Q: What are the two sequences?

A: The target is a histone-lysine N-methyltransferase, H3 lysine-79 specific, from a viral metagenome.

Q: So this is the target: MSTRKVRISRKKTLKFNKLYNGLSGFGLGHSDGEHNITYGELKDESLPILYEVFSRYAPLSNIIGSYRNFYDLGSGVGKVVLGLTALNSSLKGIGIEVVSERVQQANTALQRVRDSSLKQRIEFLCLSFLDDSIHYGKACWLFISNLCFTEDVKQKLTEKLERELNAGAVIVCSKALNSDKFEQVNYITLPMSWSDESKVYVYKKI

And this is the starting binder, a nanobody numbered sequentially along its chain: QVQLQESGGGLVQPGGSLRLSCAASGTTDSFYAMGWYRQAPGKERELVASIYPRVGNKYAESVEGRFTISRDNVKNTLYLQMNSLKPEDTAMYYCRDYLSPSWGQGTQVTVSS

Modelled complex:
């Protein structure tokens, strides 16, 4: 007897080349940007990996639906928010980005999504992730590309996440967090535009 | 630490079939998300197929319809069934565990008349 395989509908797979046609949110990307997602972005094949990592350490079945918020801190043109939120209909995806042109491109790409349910579950905020109007109390999954943060920004963000995250929330980030409120549960590699083995840390809020 | 051991490579004629195996030992996390990669001489390692528990299977365009990724959770073994093999499929094949930084040592597949 055949065993059943998990099948993914092609309608649930986003076509980033169509969503981002005519958009150039990252530098002109001549040598390393045009071939792949710009520097510091995940390759498309890394999105399922990131989804499985979050699911392993903060399974959505253990989280009340109104708390199933995914945050991307420094979300750029929104590919991670779009790609990850599309993989599970119970997720809400929130991208936070200070560069207004990047947020405009993220919103343009979002408007090109045909799935109205997916559009309704995604929001891009053009402000600092340290802004007092943002509260992470419903976050279960956070992705943070913190390679270029100053020490002051890193410290303030760590303190805000310590206060606001519920126990069990999972963070995937590019640099180690310095806090005894976060347990490092893994250290893995993700394919990035420049390397198949870029390192990321996986933390769980205590 | 996850340890990965590939097997099942060999020499095969064009149009033939092989089944690669990747036996995993170590933590239970090693069977959540895995993939097969290949590297031909002088080329970069490329993704061939991935299996994700929640997302499902993904394939490179060059192998879709010919290769099938699967796993046996009881035996802790990942498989790659390769049918209708072509000379351009010649490469060292590696398995990878995405939830750890583990690669196998590889198994050689050579498709030649």
């Amino acid at each position: 007897m055949s065993t059943r395989k998990v099948r993914i509908s092609r309608k649930k797979t986003l076509k980033f080349n169509k969503l981002y046609n005519g958009l150039s949110g990252f530098g002109l990307g001549h040598s390393d940007g045009e071939h792949n997602i710009t520097y510091g972005e995940l390759k498309d094949e890394s999105l399922p990996i990131l989804y499985e990592v979050f699911s392993r350490y903060a399974p959505l079945s253990n989280i009340i639906g109104s708390y199933r918020n995914f945050y991307d801190l420094g979300s750029g043109v929104g590919k991670v928010v779009l790609g990850l939120t599309a993989l599970n209909s119970s997720l809400k995806g929130i991208g936070i980005e200070v560069v207004s042109e990047r947020v405009q491109q993220a919103n343009t790409a979002l408007q090109r999504v045909r799935d109205s349910s997916l559009k309704q579950r995604i929001e891009f905020l053009c402000l600092s992730f340290l802004d007092d109007s943002i509260h992470y109390g419903k976050a279960c999954w956070l992705f943070i590309s913190n390679l270029c943060f100053t020490e002051d920004v890193k410290q303030k963000l760590t303190e805000k996440l310590e206060r606001e995250l519920n126990a069990g929330a999972v963070i995937v980030c590019s640099k180690a967090l310095n806090s005894d409120k976060f347990e490092q549960v893994n250290y893995i590699t993700l394919p990035m535009s420049w390397s198949d083995e870029s390192k990321v840390y996986v933390y769980k809020k205590i | 630490q996850v340890q990965l051991q590939e097997s099942g490579g060999g020499l095969v004629q064009p149009g033939g079939s092989l089944r690669l195996s990747c036996a995993a030992s170590g933590t239970t996390d090693s069977f959540y998300a895995m993939g097969w990669y290949r590297q031909a001489p002088g080329k970069e390692r490329e993704l061939v197929a991935s299996i994700y528990p929640r997302v499902g299977n993904k394939y490179a365009e060059s192998v879709e319809g010919r290769f099938t990724i699967s796993r046996d959770n009881v035996k802790n073994t990942l498989y790659l069934q390769m049918n209708s093999l072509k000379p351009e499929d010649t490469a060292m094949y590696y398995c990878r565990d995405y939830l750890s930084p583990s690669w196998g040592q590889g198994t050689q597949v050579t498709v030649s008349s």

Where do they meet?

A: The binder's CDR loops lie against a helical target surface running from Pro48 to Arg56, and CDR3 also reaches target strand residues Asn186 and Thr189. All structures here, and all judgments of whether a replacement helps, harms or preserves binding, are computed rather than measured.

Q: Each step modifies the incumbent, the best design so far. What does Tyr32Leu do in CDR1, where the tyrosine rests against target Arg56?

A: It is computed to be neutral and is not kept. Leucine has no lasting target contact, which suggests that this packing is dispensable.

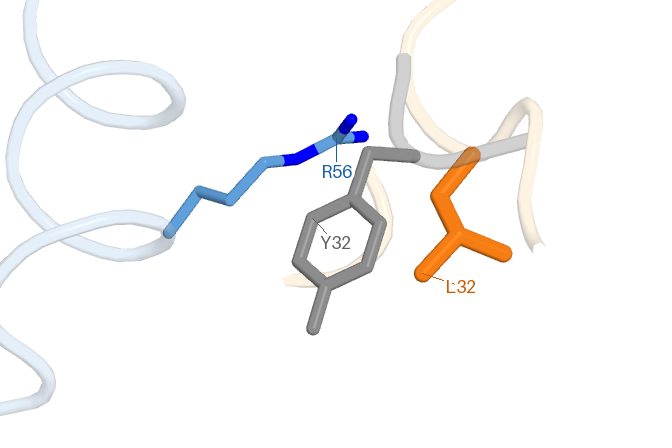
Tyr32Leu beside target Arg56, with the old side chain gray, the new one orange and the target blue. The close-ups each come from a single predicted structure, whose polar contacts are dashed; the text counts only contacts that most of the models share.

Q: What about Val55Tyr with Arg96Ser?

A: In CDR2, Val55 touches target Pro48, Tyr51 and Leu87 and makes a backbone hydrogen bond to Glu52. In CDR3, Arg96 hydrogen-bonds to target Thr189. The pair is predicted to impair binding severely, leaving no reliable pose. Crowding by tyrosine or serine's short reach could be responsible.

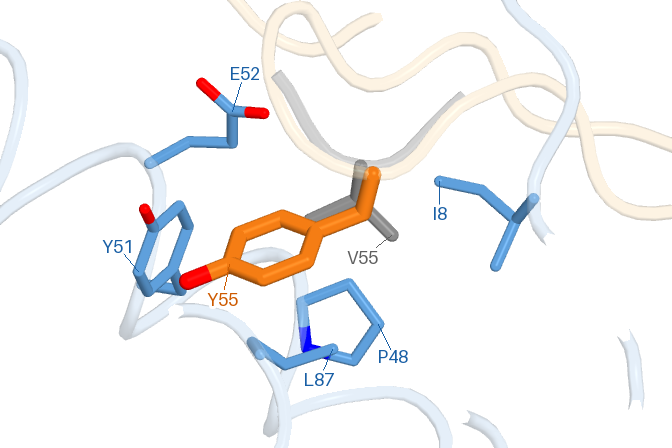
Val55Tyr laid onto the incumbent's pose, near target Pro48, Tyr51 and Leu87.

Q: And Val55Arg with Leu99Trp?

A: Leu99, in CDR3, lies against target Val53 and Arg56, its backbone hydrogen-bonded to Asn186. This variant is far less likely to bind, by the model, and cannot be placed with confidence. Either larger side chain may be too bulky for the helical surface.

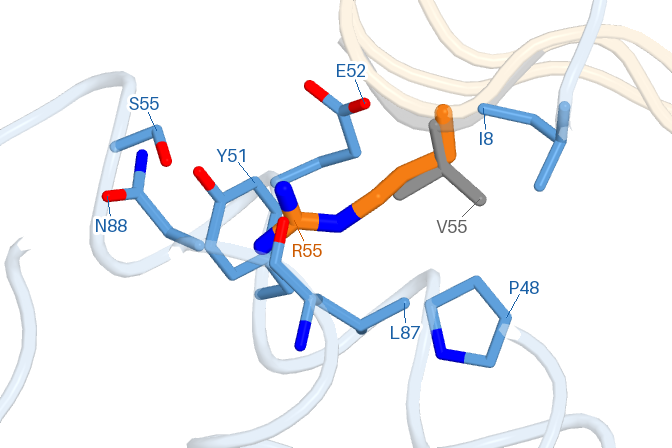
Val55Arg laid onto the incumbent's pose, near target Pro48, Tyr51 and Glu52.

Q: What if Tyr32Asp accompanies Gly56Phe, at a CDR2 glycine that only brushes target Val6 and Ile8?

A: Predicted binding hardly changes, so the incumbent stays. The pose shifts, Phe56 meets target Thr13, and Val55 leaves target Pro48. Asp32 sits near the likewise negative target Glu52, so gains and losses may cancel.

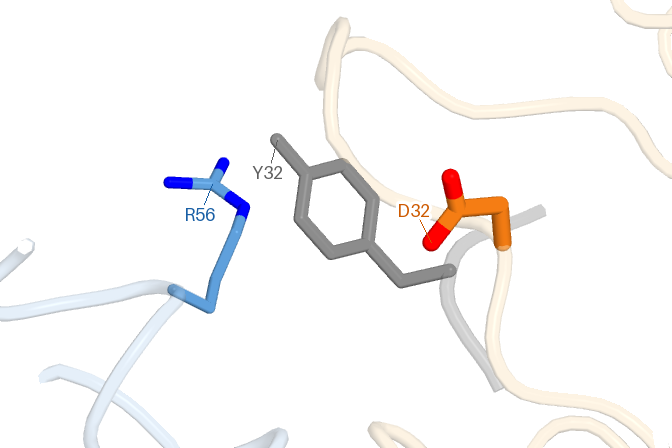
Tyr32Asp beside target Arg56.

Q: Tyr52, in CDR2, contacts target Pro48, Ile49 and Glu52. How does Tyr52Trp fare?

A: It is computed to be strongly unfavorable, with no dependable pose. This replacement acts alone, and its double ring probably exceeds the available space.

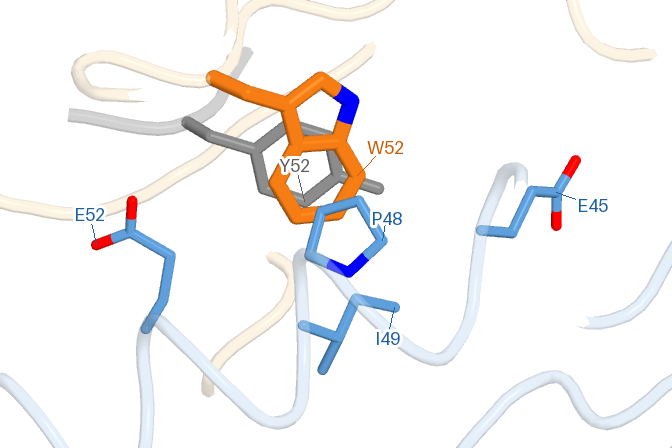
Tyr52Trp among target Pro48, Ile49 and Glu52.

Q: What of Tyr32Phe with Asn57Arg, where the CDR2 asparagine grazes target Lys5?

A: The variant is about as likely to bind, by the model, and is set aside. In a shifted pose, Phe32 meets target Glu52 and Val53, while Arg57 finds no steady partner. Binder Tyr37 gains a hydrogen bond to target Glu45, perhaps offset by Arg96 losing its bonds to target Thr189 and Ala33 leaving target Glu52.

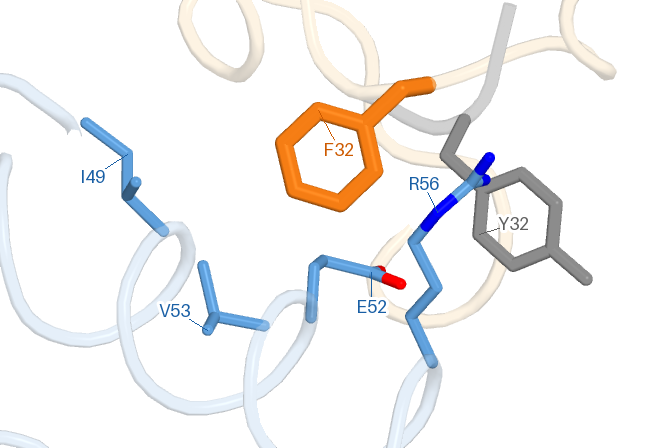
Tyr32Phe near target Glu52, Val53 and Arg56.

Q: Pro101, in CDR3, scarcely reaches target Tyr187. What follows from Pro101Ile?

A: It is predicted to improve binding and becomes the incumbent. Isoleucine settles against target Tyr187, Ile188 and Lys199. Added hydrophobic contact with these strand residues likely outweighs the loss of one hydrogen bond from Arg96 to target Thr189.

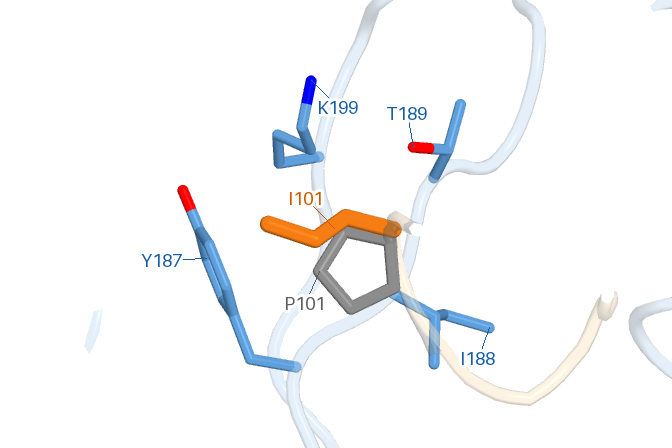
Pro101Ile near target Tyr187, Ile188 and Lys199.

Q: With Ile101 in place, what do Tyr59Gln and Arg96Met do?

A: Tyr59, in CDR2, skims target Arg7, and Arg96 still bonds to the backbone of target Thr189. This step is computed to be highly unfavorable and yields no trustworthy pose. Methionine's side chain cannot supply that bond, a plausible cause, although Gln59 may contribute.

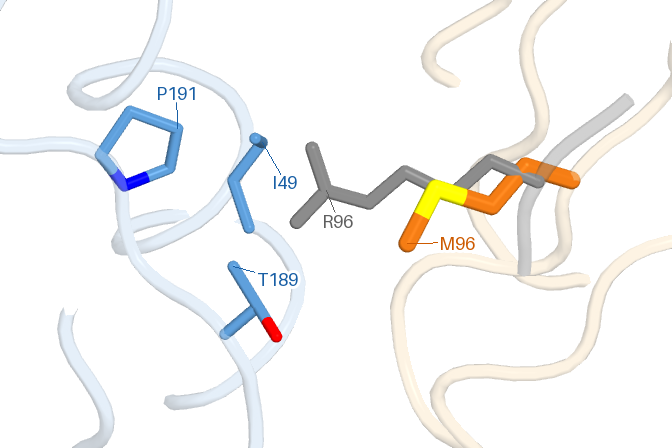
Arg96Met near target Ile49, Thr189 and Pro191.

Q: And Tyr98Phe with Leu99Ile, where the CDR3 tyrosine touches target Ile49 and the leucine touches target Val53 and Arg56?

A: Binding is much less likely, by the model, and the pose is uncertain. The missing hydroxyl or isoleucine's branching near the backbone might disturb the loop, but their effects cannot be separated.

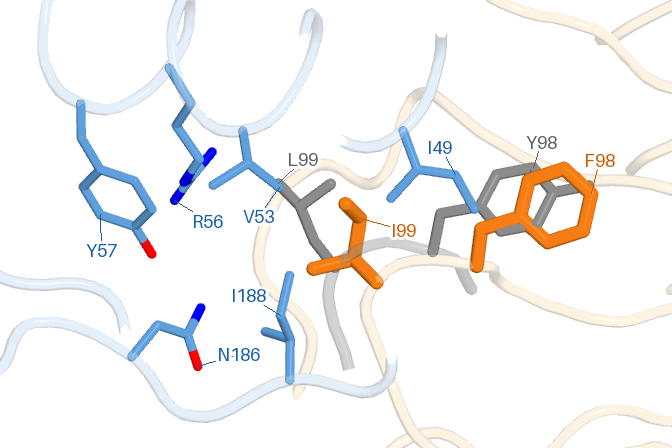
Tyr98Phe and Leu99Ile near target Ile49, Val53 and Asn186.

Q: What about Tyr52Phe with Lys58Leu, both in CDR2?

A: Tyr52 lies on target Pro48, Ile49 and Glu52, and Lys58 on target Ile8. The pair is computed to be favorable, and both are carried forward. Phe52 keeps target Pro48 and Ile49, while Leu58 touches target Ile8 and Pro48. A more nonpolar surface probably suits this patch, though neither replacement can be credited alone.

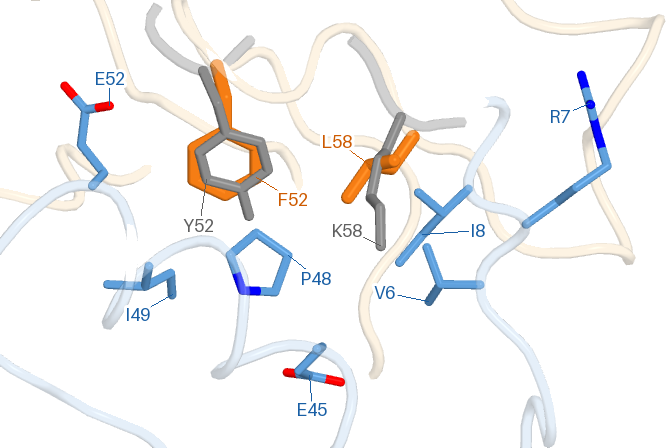
Tyr52Phe and Lys58Leu near target Ile8, Pro48 and Ile49.

Q: How does Tyr59Asn fare with Ile101Phe?

A: Tyr59 now grazes target Val6, and Ile101 rests on the target strands. The step is predicted to impair binding greatly. Phe101 keeps isoleucine's partners and adds target Thr189, while Asn59 brushes target Ser9 and Arg10. However, the pose shifts and framework Arg45 loses a salt bridge to target Glu197, which may explain part of the decline.

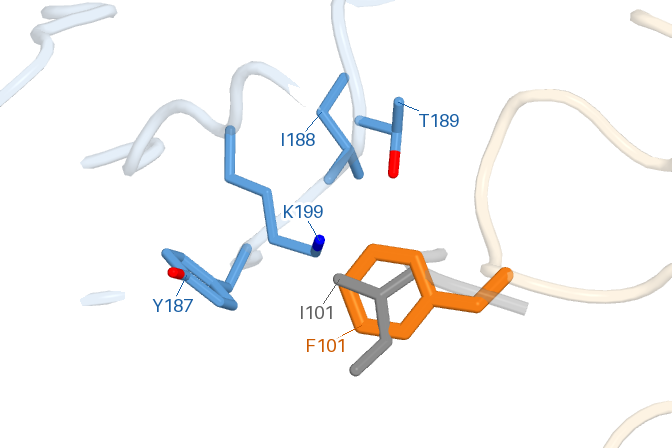
Ile101Phe near target Tyr187, Ile188, Thr189 and Lys199.

Q: What happens with Asn57Ile and Arg96Lys?

A: Asn57 lightly touches target Ser9, and Arg96 holds the backbone of target Thr189. The variant is more likely to bind, by the model, and becomes the incumbent. Ile57 lies against target Val6, and Lys96 hydrogen-bonds to target Thr189. As the pose shifts, Leu58 trades target Pro48 for Glu45, Arg45 gains a salt bridge to target Asp196, and framework Trp103 hydrogen-bonds to target Glu197. The benefit may be spread across these contacts.

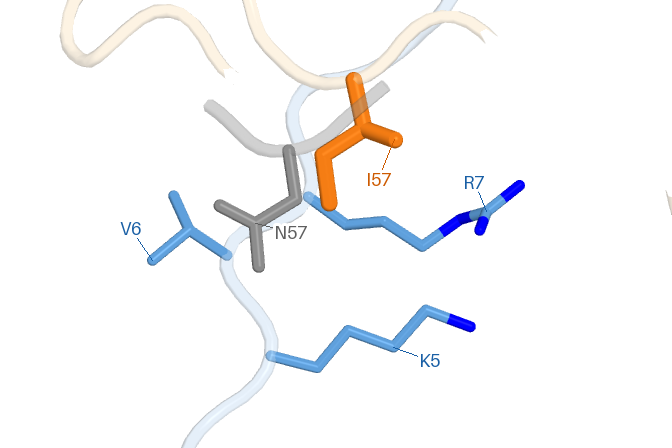
Asn57Ile beside target Lys5, Val6 and Arg7.

Q: And Phe52Trp with Leu99Ile, where the phenylalanine contacts target Pro48, Ile49 and Glu52, and the leucine target Val53 and Asn186?

A: The pair is computed to be very unfavorable, without a credible pose. Tryptophan's earlier result suggests that it could suffice, leaving the role of Ile99 unresolved.

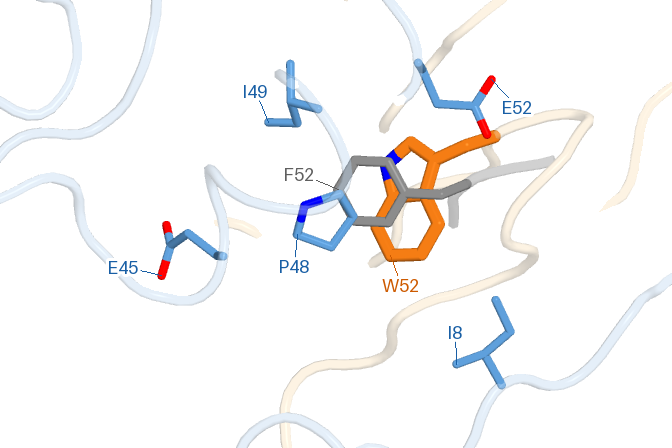
Phe52Trp among target Pro48, Ile49 and Glu52.

Q: What does Tyr98Leu do, given the tyrosine's contact with target Ile49?

A: It is predicted to leave binding about the same and is not adopted. Leucine keeps that contact, so a ring seems unnecessary. The pose shifts, giving Tyr32 contacts with target Glu52 and Arg56, while framework bonds to target Glu45, Asp196 and Glu197 disappear, perhaps an even trade.

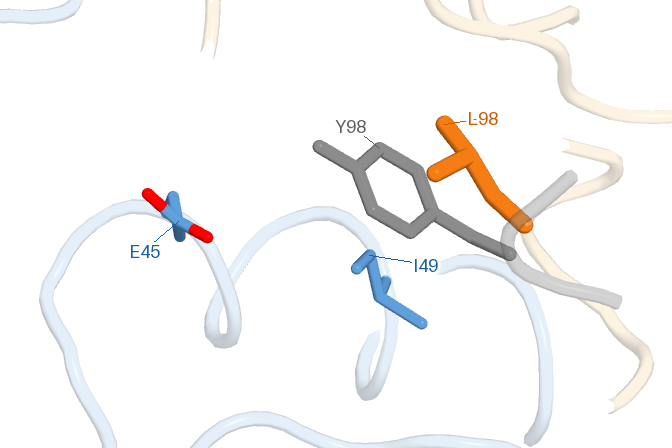
Tyr98Leu near target Glu45 and Ile49.

Q: What about Ile57Trp with Lys96Glu, replacing the partners of target Val6 and Thr189?

A: By the model, binding becomes far less likely. Trp57 only skims target Ile8 through Arg10, and Glu96 has no stable partner. Arg45 loses its bridge to target Asp196, and Trp103 leaves target Glu197. Negative charge may be unwelcome near this acidic region, though tryptophan's bulk could also matter.

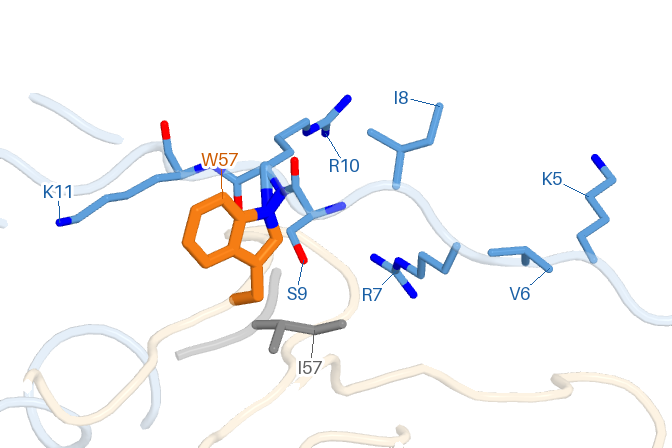
Ile57Trp beside the target stretch from Lys5 to Lys11.

Q: And Ile51Tyr with Ile57Asp?

A: Ile51, in CDR2, has no regular target contact, while Ile57 touches target Val6. The step is computed to be roughly neutral, and the incumbent stands. Tyr51 gains no partner and Asp57 merely brushes target Arg7 through Arg10, so packing at binder position 57 appears optional.

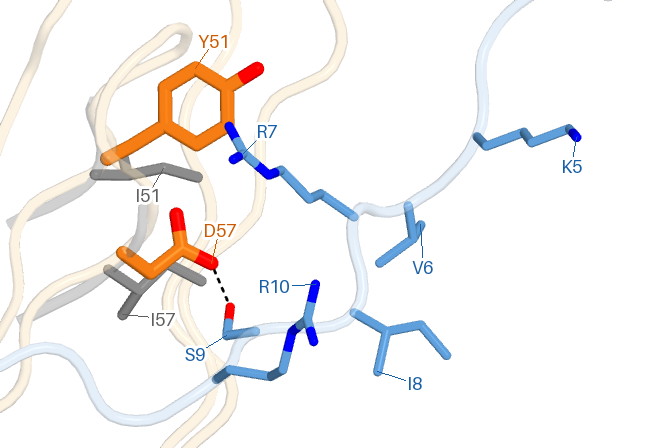
Ile51Tyr and Ile57Asp with the target stretch from Lys5 to Arg10.

Q: Which design is best overall?

A: It carries Tyr52Phe, Asn57Ile, Lys58Leu, Arg96Lys and Pro101Ile. By the model, it is far more likely to bind than the start, and its interface is predicted with confidence. Its sequence is: QVQLQESGGGLVQPGGSLRLSCAASGTTDSFYAMGWYRQAPGKERELVASIFPRVGILYAESVEGRFTISRDNVKNTLYLQMNSLKPEDTAMYYCKDYLSISWGQGTQVTVSS

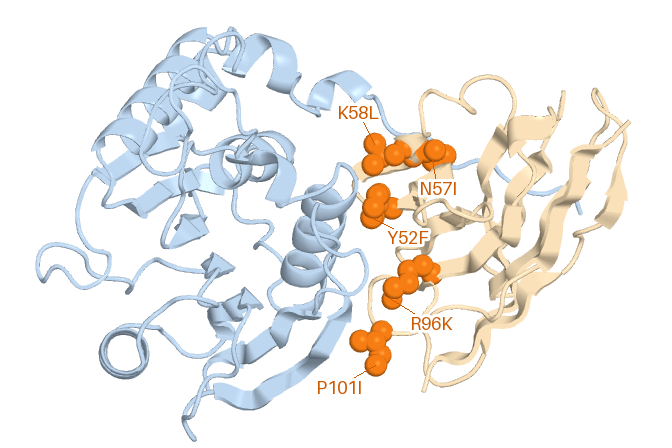
The final complex, with the target pale blue, the binder pale orange and the replaced side chains as orange spheres.

Q: What does this target want from a binder?

A: The predictions favor moderately sized nonpolar side chains: binder Phe52, Val55 and Leu99 on the helical surface, and Ile101 on the strands, the one gain traced to a single replacement. Position 98 accepts tyrosine or leucine, and Ile57 and Leu58 each belong to a favorable pair. Around these, they favor a positive hydrogen-bond donor at 96 for target Thr189, Arg54 against target Glu52, and framework Tyr37, Arg45 and Trp103 facing the target's acidic residues. Position 32 appears tolerant.

They argue most clearly against tryptophan at 52. Bulky residues at 55 or 101, replacing Leu99 or Tyr59, and losing the positive charge at 96 also look risky, though that evidence comes only from paired replacements.